A proline sits in an exposed strand of the target, a cupin domain-containing protein from Pseudomonadota, with nonpolar side chains beside it and charged ones nearby. The binder facing it is a nanobody, numbered sequentially along its chain. Nothing here is measured: all structures and outcomes come from computer prediction.

Target sequence: MSTPNPTQADHGTTAPRAFIAPAQLMNWNDLPREKMRPGIERAGFGGDHVLCQFAWVQPGATLRPHSHDFDQLVVVVEGECIFHVGGVPHACRPGSLLRVPPHTEHYIEVVGDKPVFEIDLFAPVREDYAHLMDHQREPAA

Starting nanobody: QVQLVESGGGLVQAGGSLRLSCAASGFTHRISKTAWYRQAPGKEREWVAAILYDFDIPKYADSVKGRFTISRDNAKNTVYLQMNSLKPEDTAVYYCYVESAGNYWGQGTQVTVSA

Co-folded model of the target and the binder:
């Protein structure tokens, strides 16, 4: 269940901590990373309506199926993997684009001995991943 | 002209075996994936098995894992589905599917498994 977006008035009155600057430029190599599980690190970058999750997945990382109530777009930047979507395997390599429909179980399986770097795009922002943008926002009071 | 021709379907008793074939011709681009799907009456088409050519890896749906084997014969440009320990719920039209700069489907072959 996604958190409803505020109305225009709500946006001005109930918005979380403001982003540090109106425009922000970063390189994904400089994003702060968190360890999600052994063999999986992630980082985030986004704005009010869109979140990019960056994931670095090592061979042998624990695979955990997940589903969401909105679309996910996957971009494979480096490495080779099989994305399992609704049980169906999709071979992915650098440049692969994959749409994961809402409410569809999916997970990644790294092929071979090289790590995978991939980007997940979500709109609207996932509330459970919103902390990945904390580095973009004013510090808490 | 791309053609996918399935064969090997038929009527078989529960516990029996069938081998499906899909002869592929007319492809001008590299094949990246071959797969079998099936559709039972009144149900949506569902994925059964695939060969991921980029990795030369076969994959199977949970419902058929251990009973079905997908394979290929490059000399004959043919993909096979060996179906063992067949059950009445395997009754369906089976379709060959190929990815090669596009998505291509065969016409289907009927498999009927009687109790």
């Amino acid at each position: 269940m996604s958190t409803p977006n505020p109305t225009q008035a709500d946006h001005g009155t109930t918005a979380p901590r403001a982003f540090i600057a109106p425009a922000q430029l970063m390189n994904w190599n400089d994003l702060p990373r968190e360890k999600m599980r052994p063999g999986i690190e992630r980082a985030g970058f986004g704005g009010d309506h869109v979140l990019c999750q960056f994931a670095w997945v090592q061979p042998g990382a624990t695979l955990r199926p997940h589903s969401h109530d909105f679309d996910q777009l996957v971009v494979v930047v480096e490495g080779e993997c099989i994305f399992h979507v609704g049980g169906v395997p999709h071979a992915c390599r650098p440049g692969s684009l994959l749409r994961v429909p809402p409410h569809t179980e999916h997970y990644i399986e790294v092929v071979g001995d090289k790590p995978v770097f991939e980007i997940d795009l979500f709109a609207p922002v996932r509330e459970d991943y919103a902390h990945l943008m904390d580095h973009q926002r004013e510090p808490a009071a | 002209q791309v053609q996918l021709v399935e064969s090997g379907g038929g009527l078989v008793q529960a516990g029996g075996s069938l081998r499906l074939s899909c002869a592929a011709s007319g492809f001008t681009h590299r094949i990246s994936k071959t797969a079998w799907y099936r559709q039972a009456p009144g149900k949506e088409r569902e994925w059964v098995a695939a060969i991921l050519y980029d990795f030369d890896i076969p994959k199977y749906a949970d419902s058929v894992k251990g009973r079905f084997t997908i394979s290929r014969d490059n000399a004959k440009n043919t993909v096979y589905l060996q179906m063992n320990s067949l059950k009445p719920e395997d009754t369906a039209v089976y379709y060959c599917y190929v990815e090669s700069a596009g998505n291509y489907w065969g016409q289907g072959t009927q498999v009927t498994v009687s109790a």

That proline is the target's P89. All replacements are in the binder, and each design is made from and compared with the working design, the best so far.

## Design 1

Is the D54E, F55K variant affinity-enhancing, affinity-reducing or neutral?

Prediction: Strongly affinity-reducing. In CDR2, D54 forms a salt bridge with the target's R93, while F55 rests against its E80, C81, I82, A91 and V111. The variant cannot be placed reliably on the target. E54 keeps the negative charge, so the likelier problem is a charged lysine replacing a ring on a largely nonpolar patch. The starting sequence remains the working design.

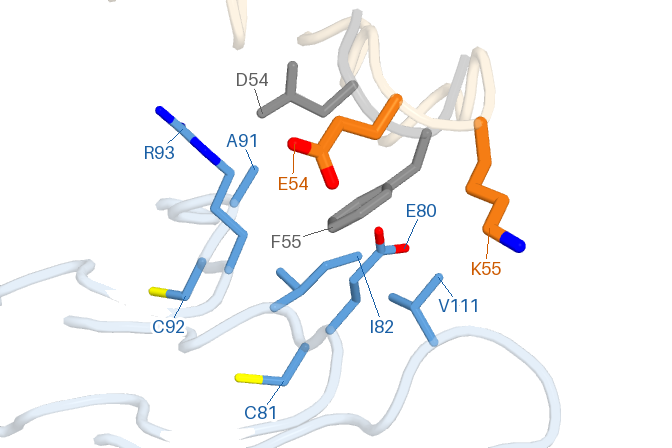
F55K and D54E beside target I82, A91, R93 and V111, with old side chains gray, new ones orange and target residues blue. These views use one predicted model apiece and draw its polar contacts as dashes; the text goes by what most predictions agree on, which may be fewer bonds.

## Design 2

After H29S, R30E, D54I and P58T, does the binder attach better?

Prediction: Yes, it attaches better. I54 trades the salt bridge with the target's R93 for packing against that arginine, whose long side chain offers nonpolar surface too. Positions 29 and 30 in CDR1 and 58 in CDR2 make no lasting contact before or after. No single replacement can be credited, and all four enter the working design.

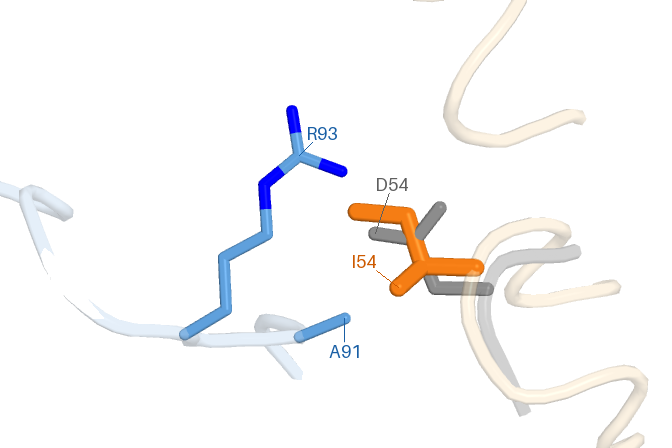
D54I beside target A91 and R93.

## Design 3

Is combining A50L, F55I and K59R neutral for binding?

Prediction: No, it is very detrimental. In CDR2, A50 grazes the target's P89, F55 covers the patch around I82, and K59 lies against P89 while pairing with E109. No dependable binding arrangement emerges. Arginine preserves the charge, but leucine may crowd the proline, and isoleucine lacks the ring's broad face. The working design stands.

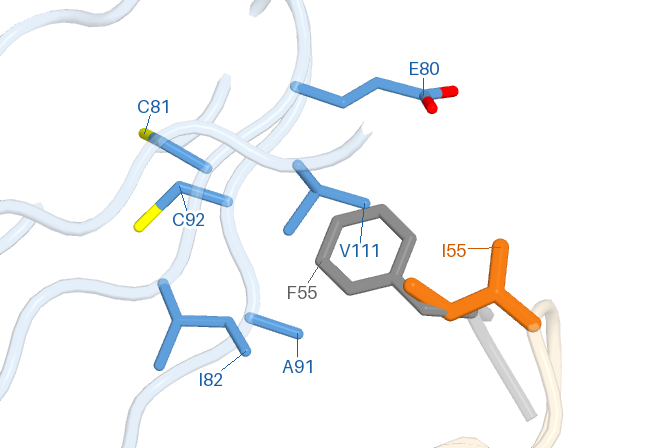
F55I, laid onto the earlier design's pose, near target I82, A91 and V111.

## Design 4

What do S32T and K33M do to binding?

Prediction: They enhance it. In CDR1, T32 brushes the target's A91 and R93, where serine had no stable contact. M33 gives up lysine's hydrogen bond to the P89 backbone and only skims P89 and H90.

Elsewhere, binder E30 gains a salt bridge with R93, framework Y37 meets V88, and L52 settles against P89. Removing a charge beside nonpolar surface may let the whole face seat better. Both replacements are carried forward.

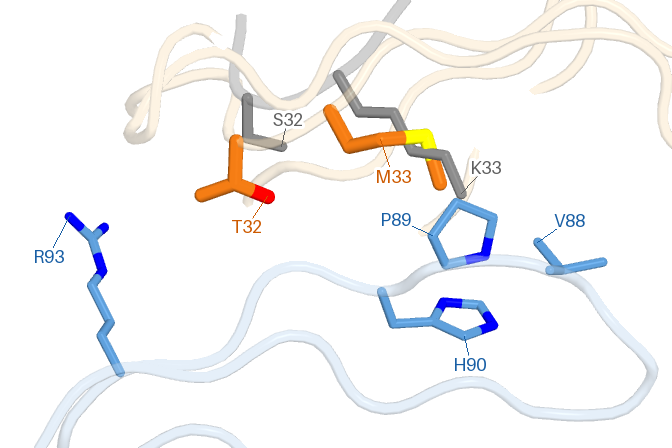
K33M and S32T near target V88, P89, H90 and R93.

## Design 5

How does the T32Q, A50L, I57V variant rank in affinity?

Prediction: Far lower. In the working design, T32 and A50 touch the target lightly, and I57 in CDR2 leans on its I82. The variant's position on the target is uncertain. Valine may fall short of I82, and A50L is again a suspect, since added bulk could push P89 away. None is kept.

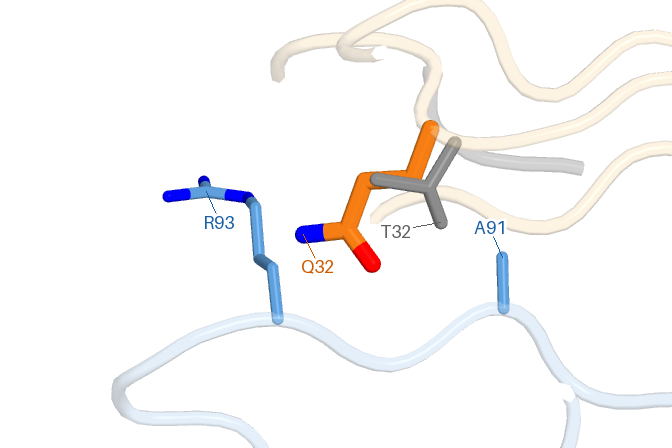
T32Q near target A91 and R93.

## Design 6

Does the binder hold on better with F55W, I57L and E99Y?

Prediction: No, it holds much less well. Binder F55 and I57 share the target's I82, while E99 in CDR3 lies against H90 and hydrogen-bonds to it. No convincing complex forms in the model. Tryptophan and leucine stay hydrophobic but change shape, and tyrosine removes the carboxylate facing H90; any of these could spoil the fit. The working design stays.

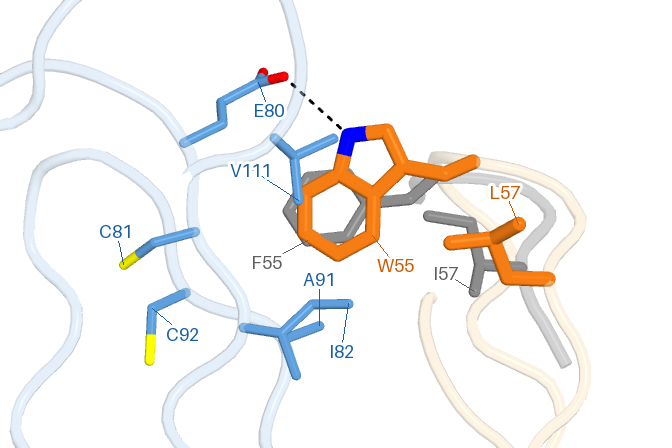
F55W and I57L near target I82, A91 and V111.

## Design 7

Is the set L52M, I54V, F55V and I57M a neutral change?

Prediction: No, it is highly detrimental. These CDR2 positions form a hydrophobic cluster: L52 spans the target's I82, P89 and A91, I54 meets A91 and R93, and F55 and I57 flank I82. The variant finds no trustworthy placement. Every new side chain is still nonpolar, which suggests that size and shape matter as well as hydrophobicity. The set is dropped.

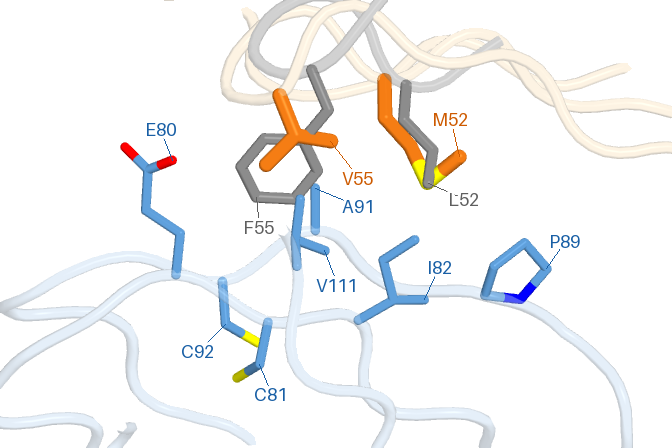
F55V and L52M near target I82, P89, A91 and V111.

## Design 8

What effect do L52R and F55N have on binding?

Prediction: They impair it severely. Binder L52 and F55 together cover the target's I82 and A91, and with both replaced the binding geometry is unresolved. Arginine and asparagine would probably shed water there without finding enough polar partners in return. Neither is carried forward.

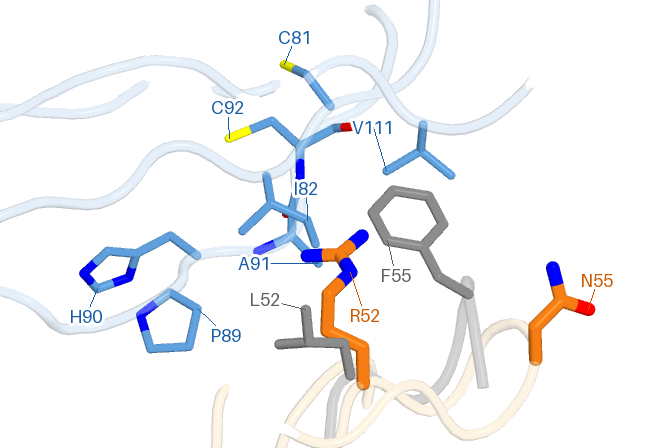
F55N and L52R, laid onto the earlier design's pose, near target I82, P89 and A91.

## Design 9

Do I57F and E99Q raise affinity, lower it or leave it alone?

Prediction: They lower it sharply. Binder I57 contacts the target's I82 and E99 engages H90, but the variant has no credible docked arrangement. A ring may be too bulky beside I82, and glutamine, though similar to glutamate in size, lacks a charge that may strengthen the bond to histidine. The working design is unchanged.

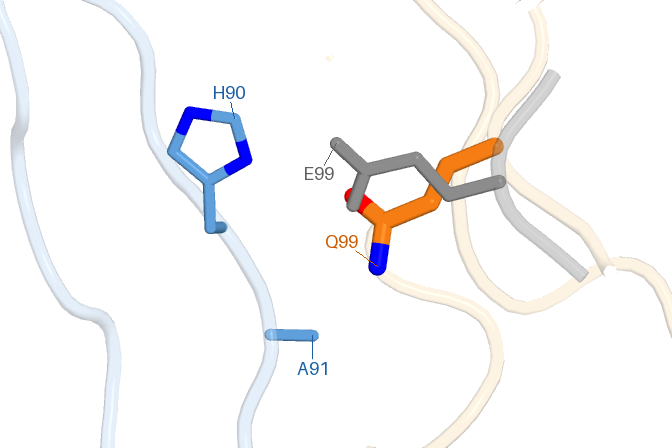
E99Q near target H90 and A91.

## Design 10

With T32L, Y53F and G102S, does the binder attach better than before?

Prediction: Yes, it does. L32 brushes the target's A91 and R93, just as threonine does. Positions 53 in CDR2 and 102 in CDR3 have no persistent contact in either form, and binder I54 loses its packing on R93. The contacts do not explain the gain. This becomes the working design.

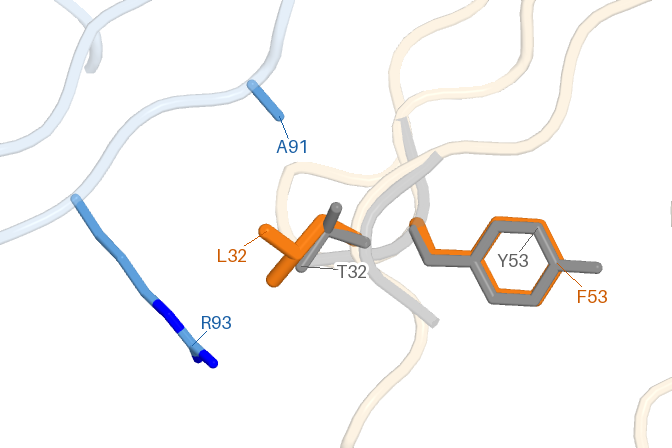
T32L and Y53F with target A91 and R93.

## Design 11

Are L52I and K59V neutral as far as binding goes?

Prediction: No, they do considerable harm. I52 keeps leucine's contacts with the target's I82 and P89 but loses A91. V59 still rests on P89 but cannot form lysine's salt bridge with E109. Binder I57 also leaves I82. The lost charge pair and looser packing plausibly both contribute, and neither replacement is kept.

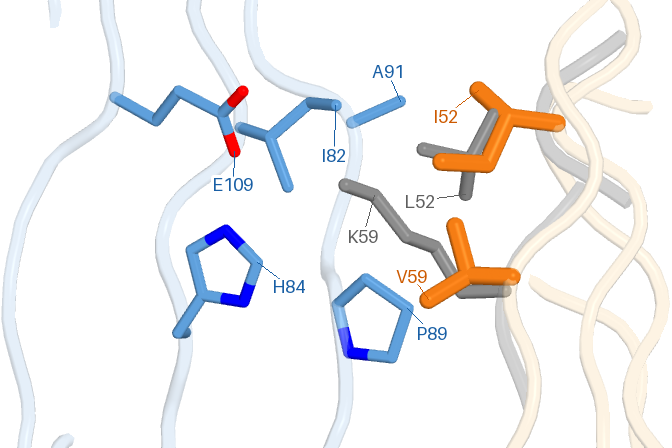
L52I and K59V near target I82, P89, A91 and E109.

## Design 12

How do E30L, I54F and E99D affect binding?

Prediction: They weaken it greatly. In the working design, E30 pairs with the target's R93, I54 sits on A91, and E99 bonds to H90. The variant cannot be positioned with confidence. Leucine cannot form the salt bridge, the shorter aspartate may not reach H90, and phenylalanine may crowd A91. All three are set aside.

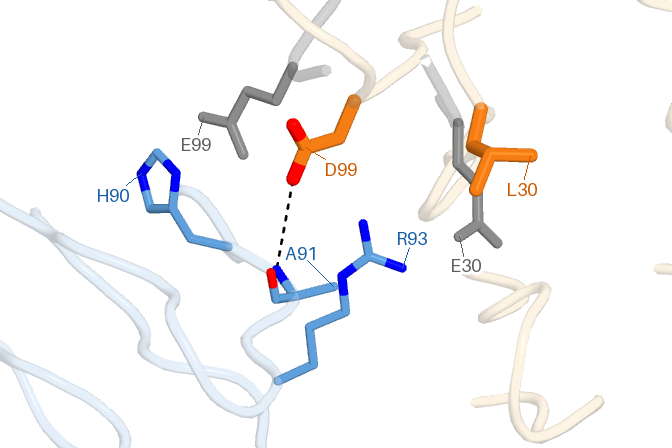
E99D and E30L near target H90, A91 and R93.

## Design 13

Is the E30P, L52I, I57V, E99L variant stronger, weaker or unchanged in affinity?

Prediction: Much weaker. P30 and L99 lose the glutamates' links to the target's R93 and H90. I52 retains only I82, giving up P89 and A91, and V57 merely grazes I82. Binder A50 also comes off P89, and I54 off A91. Polar anchors and nonpolar packing recede together, so the cause is probably shared. The working design stands.

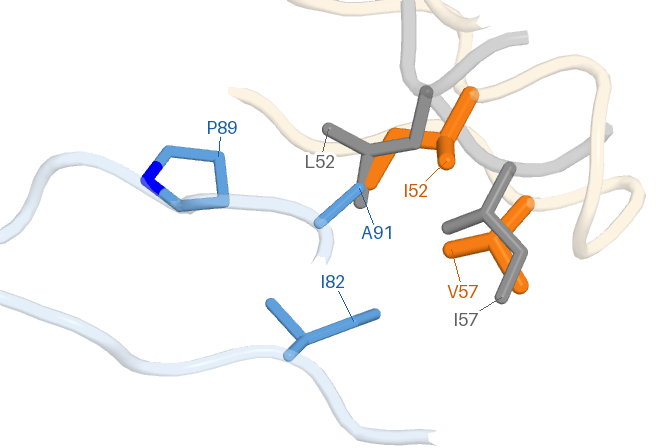
L52I and I57V near target I82, P89 and A91.

## Design 14

Does the binder attach better after L32V and A50L?

Prediction: No, far less well. L32 touches the target's A91 and R93 only lightly, whereas A50 now fits against P89. No reliable complex is obtained. Every design containing A50L fares badly, which suggests little room above the proline, although this replacement is never tested alone. Neither is retained.

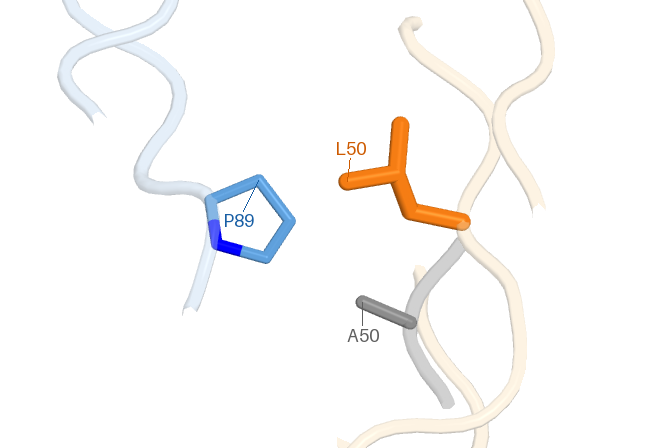
A50L beside target P89.

## Design 15

Is making S29G, E30R and I54D together a neutral change?

Prediction: No, it is strongly detrimental. Position 29 stays without a steady contact. D54 exchanges packing on the target's A91 for the original salt bridge with R93, but R30 puts a positive charge near that arginine in place of glutamate's salt bridge. Binder A50 and L52 both lose their packing on P89. Repulsion and a shifted CDR2 may outweigh the restored pair. The working design stays.

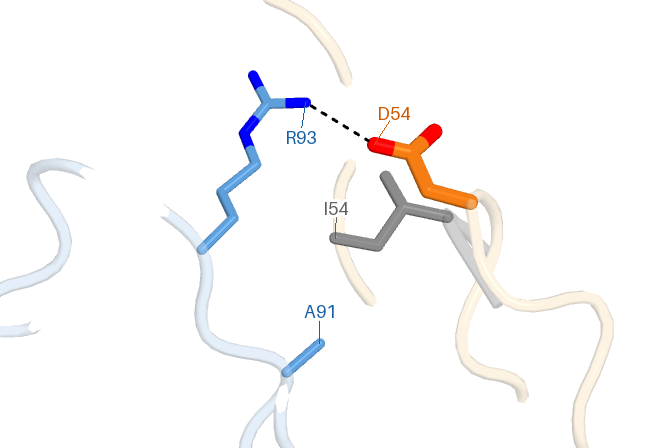
I54D beside target A91 and R93.

## What does this target want from a binder?

The best overall is design 10, which differs from the start by H29S, R30E, S32L, K33M, Y53F, D54I, P58T and G102S. It is predicted to bind far better than the starting nanobody, with moderate confidence in the modelled interface.

Final nanobody: QVQLVESGGGLVQAGGSLRLSCAASGFTSEILMTAWYRQAPGKEREWVAAILFIFDITKYADSVKGRFTISRDNAKNTVYLQMNSLKPEDTAVYYCYVESASNYWGQGTQVTVSA

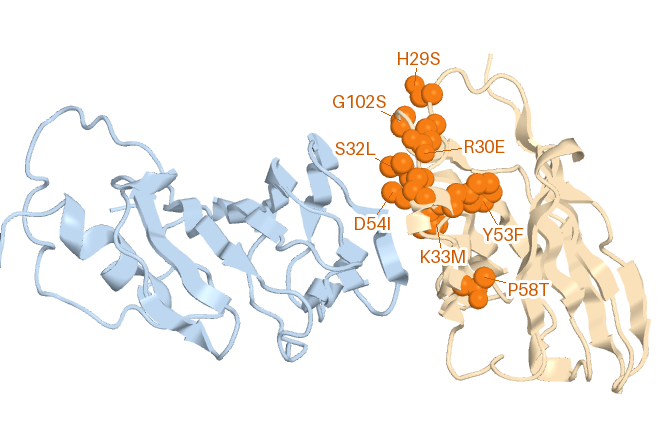
The final complex, with the target pale blue, the binder pale orange and side chains that differ from the start as orange spheres.

The predictions favor a closely fitted nonpolar center. Binder F55 lays an aromatic ring over the target's I82, A91 and V111, supported by the aliphatic L52, I54 and I57. A small A50 accommodates P89, while the framework aromatics Y37 and W47 cover V88, with W47 also reaching G87 and P89.

Around that center, they favor complementary polar partners: binder E30 for the target's R93, K59 for E109, and E99 for H90.

The predictions disfavor bulk at binder position 50, a positive charge near the target's R93, and loss of those polar partners. Designs that replace L52, F55 or I57 all fare poorly, even with other hydrophobic residues. Because replacements always come in groups, these preferences for individual positions remain inferences.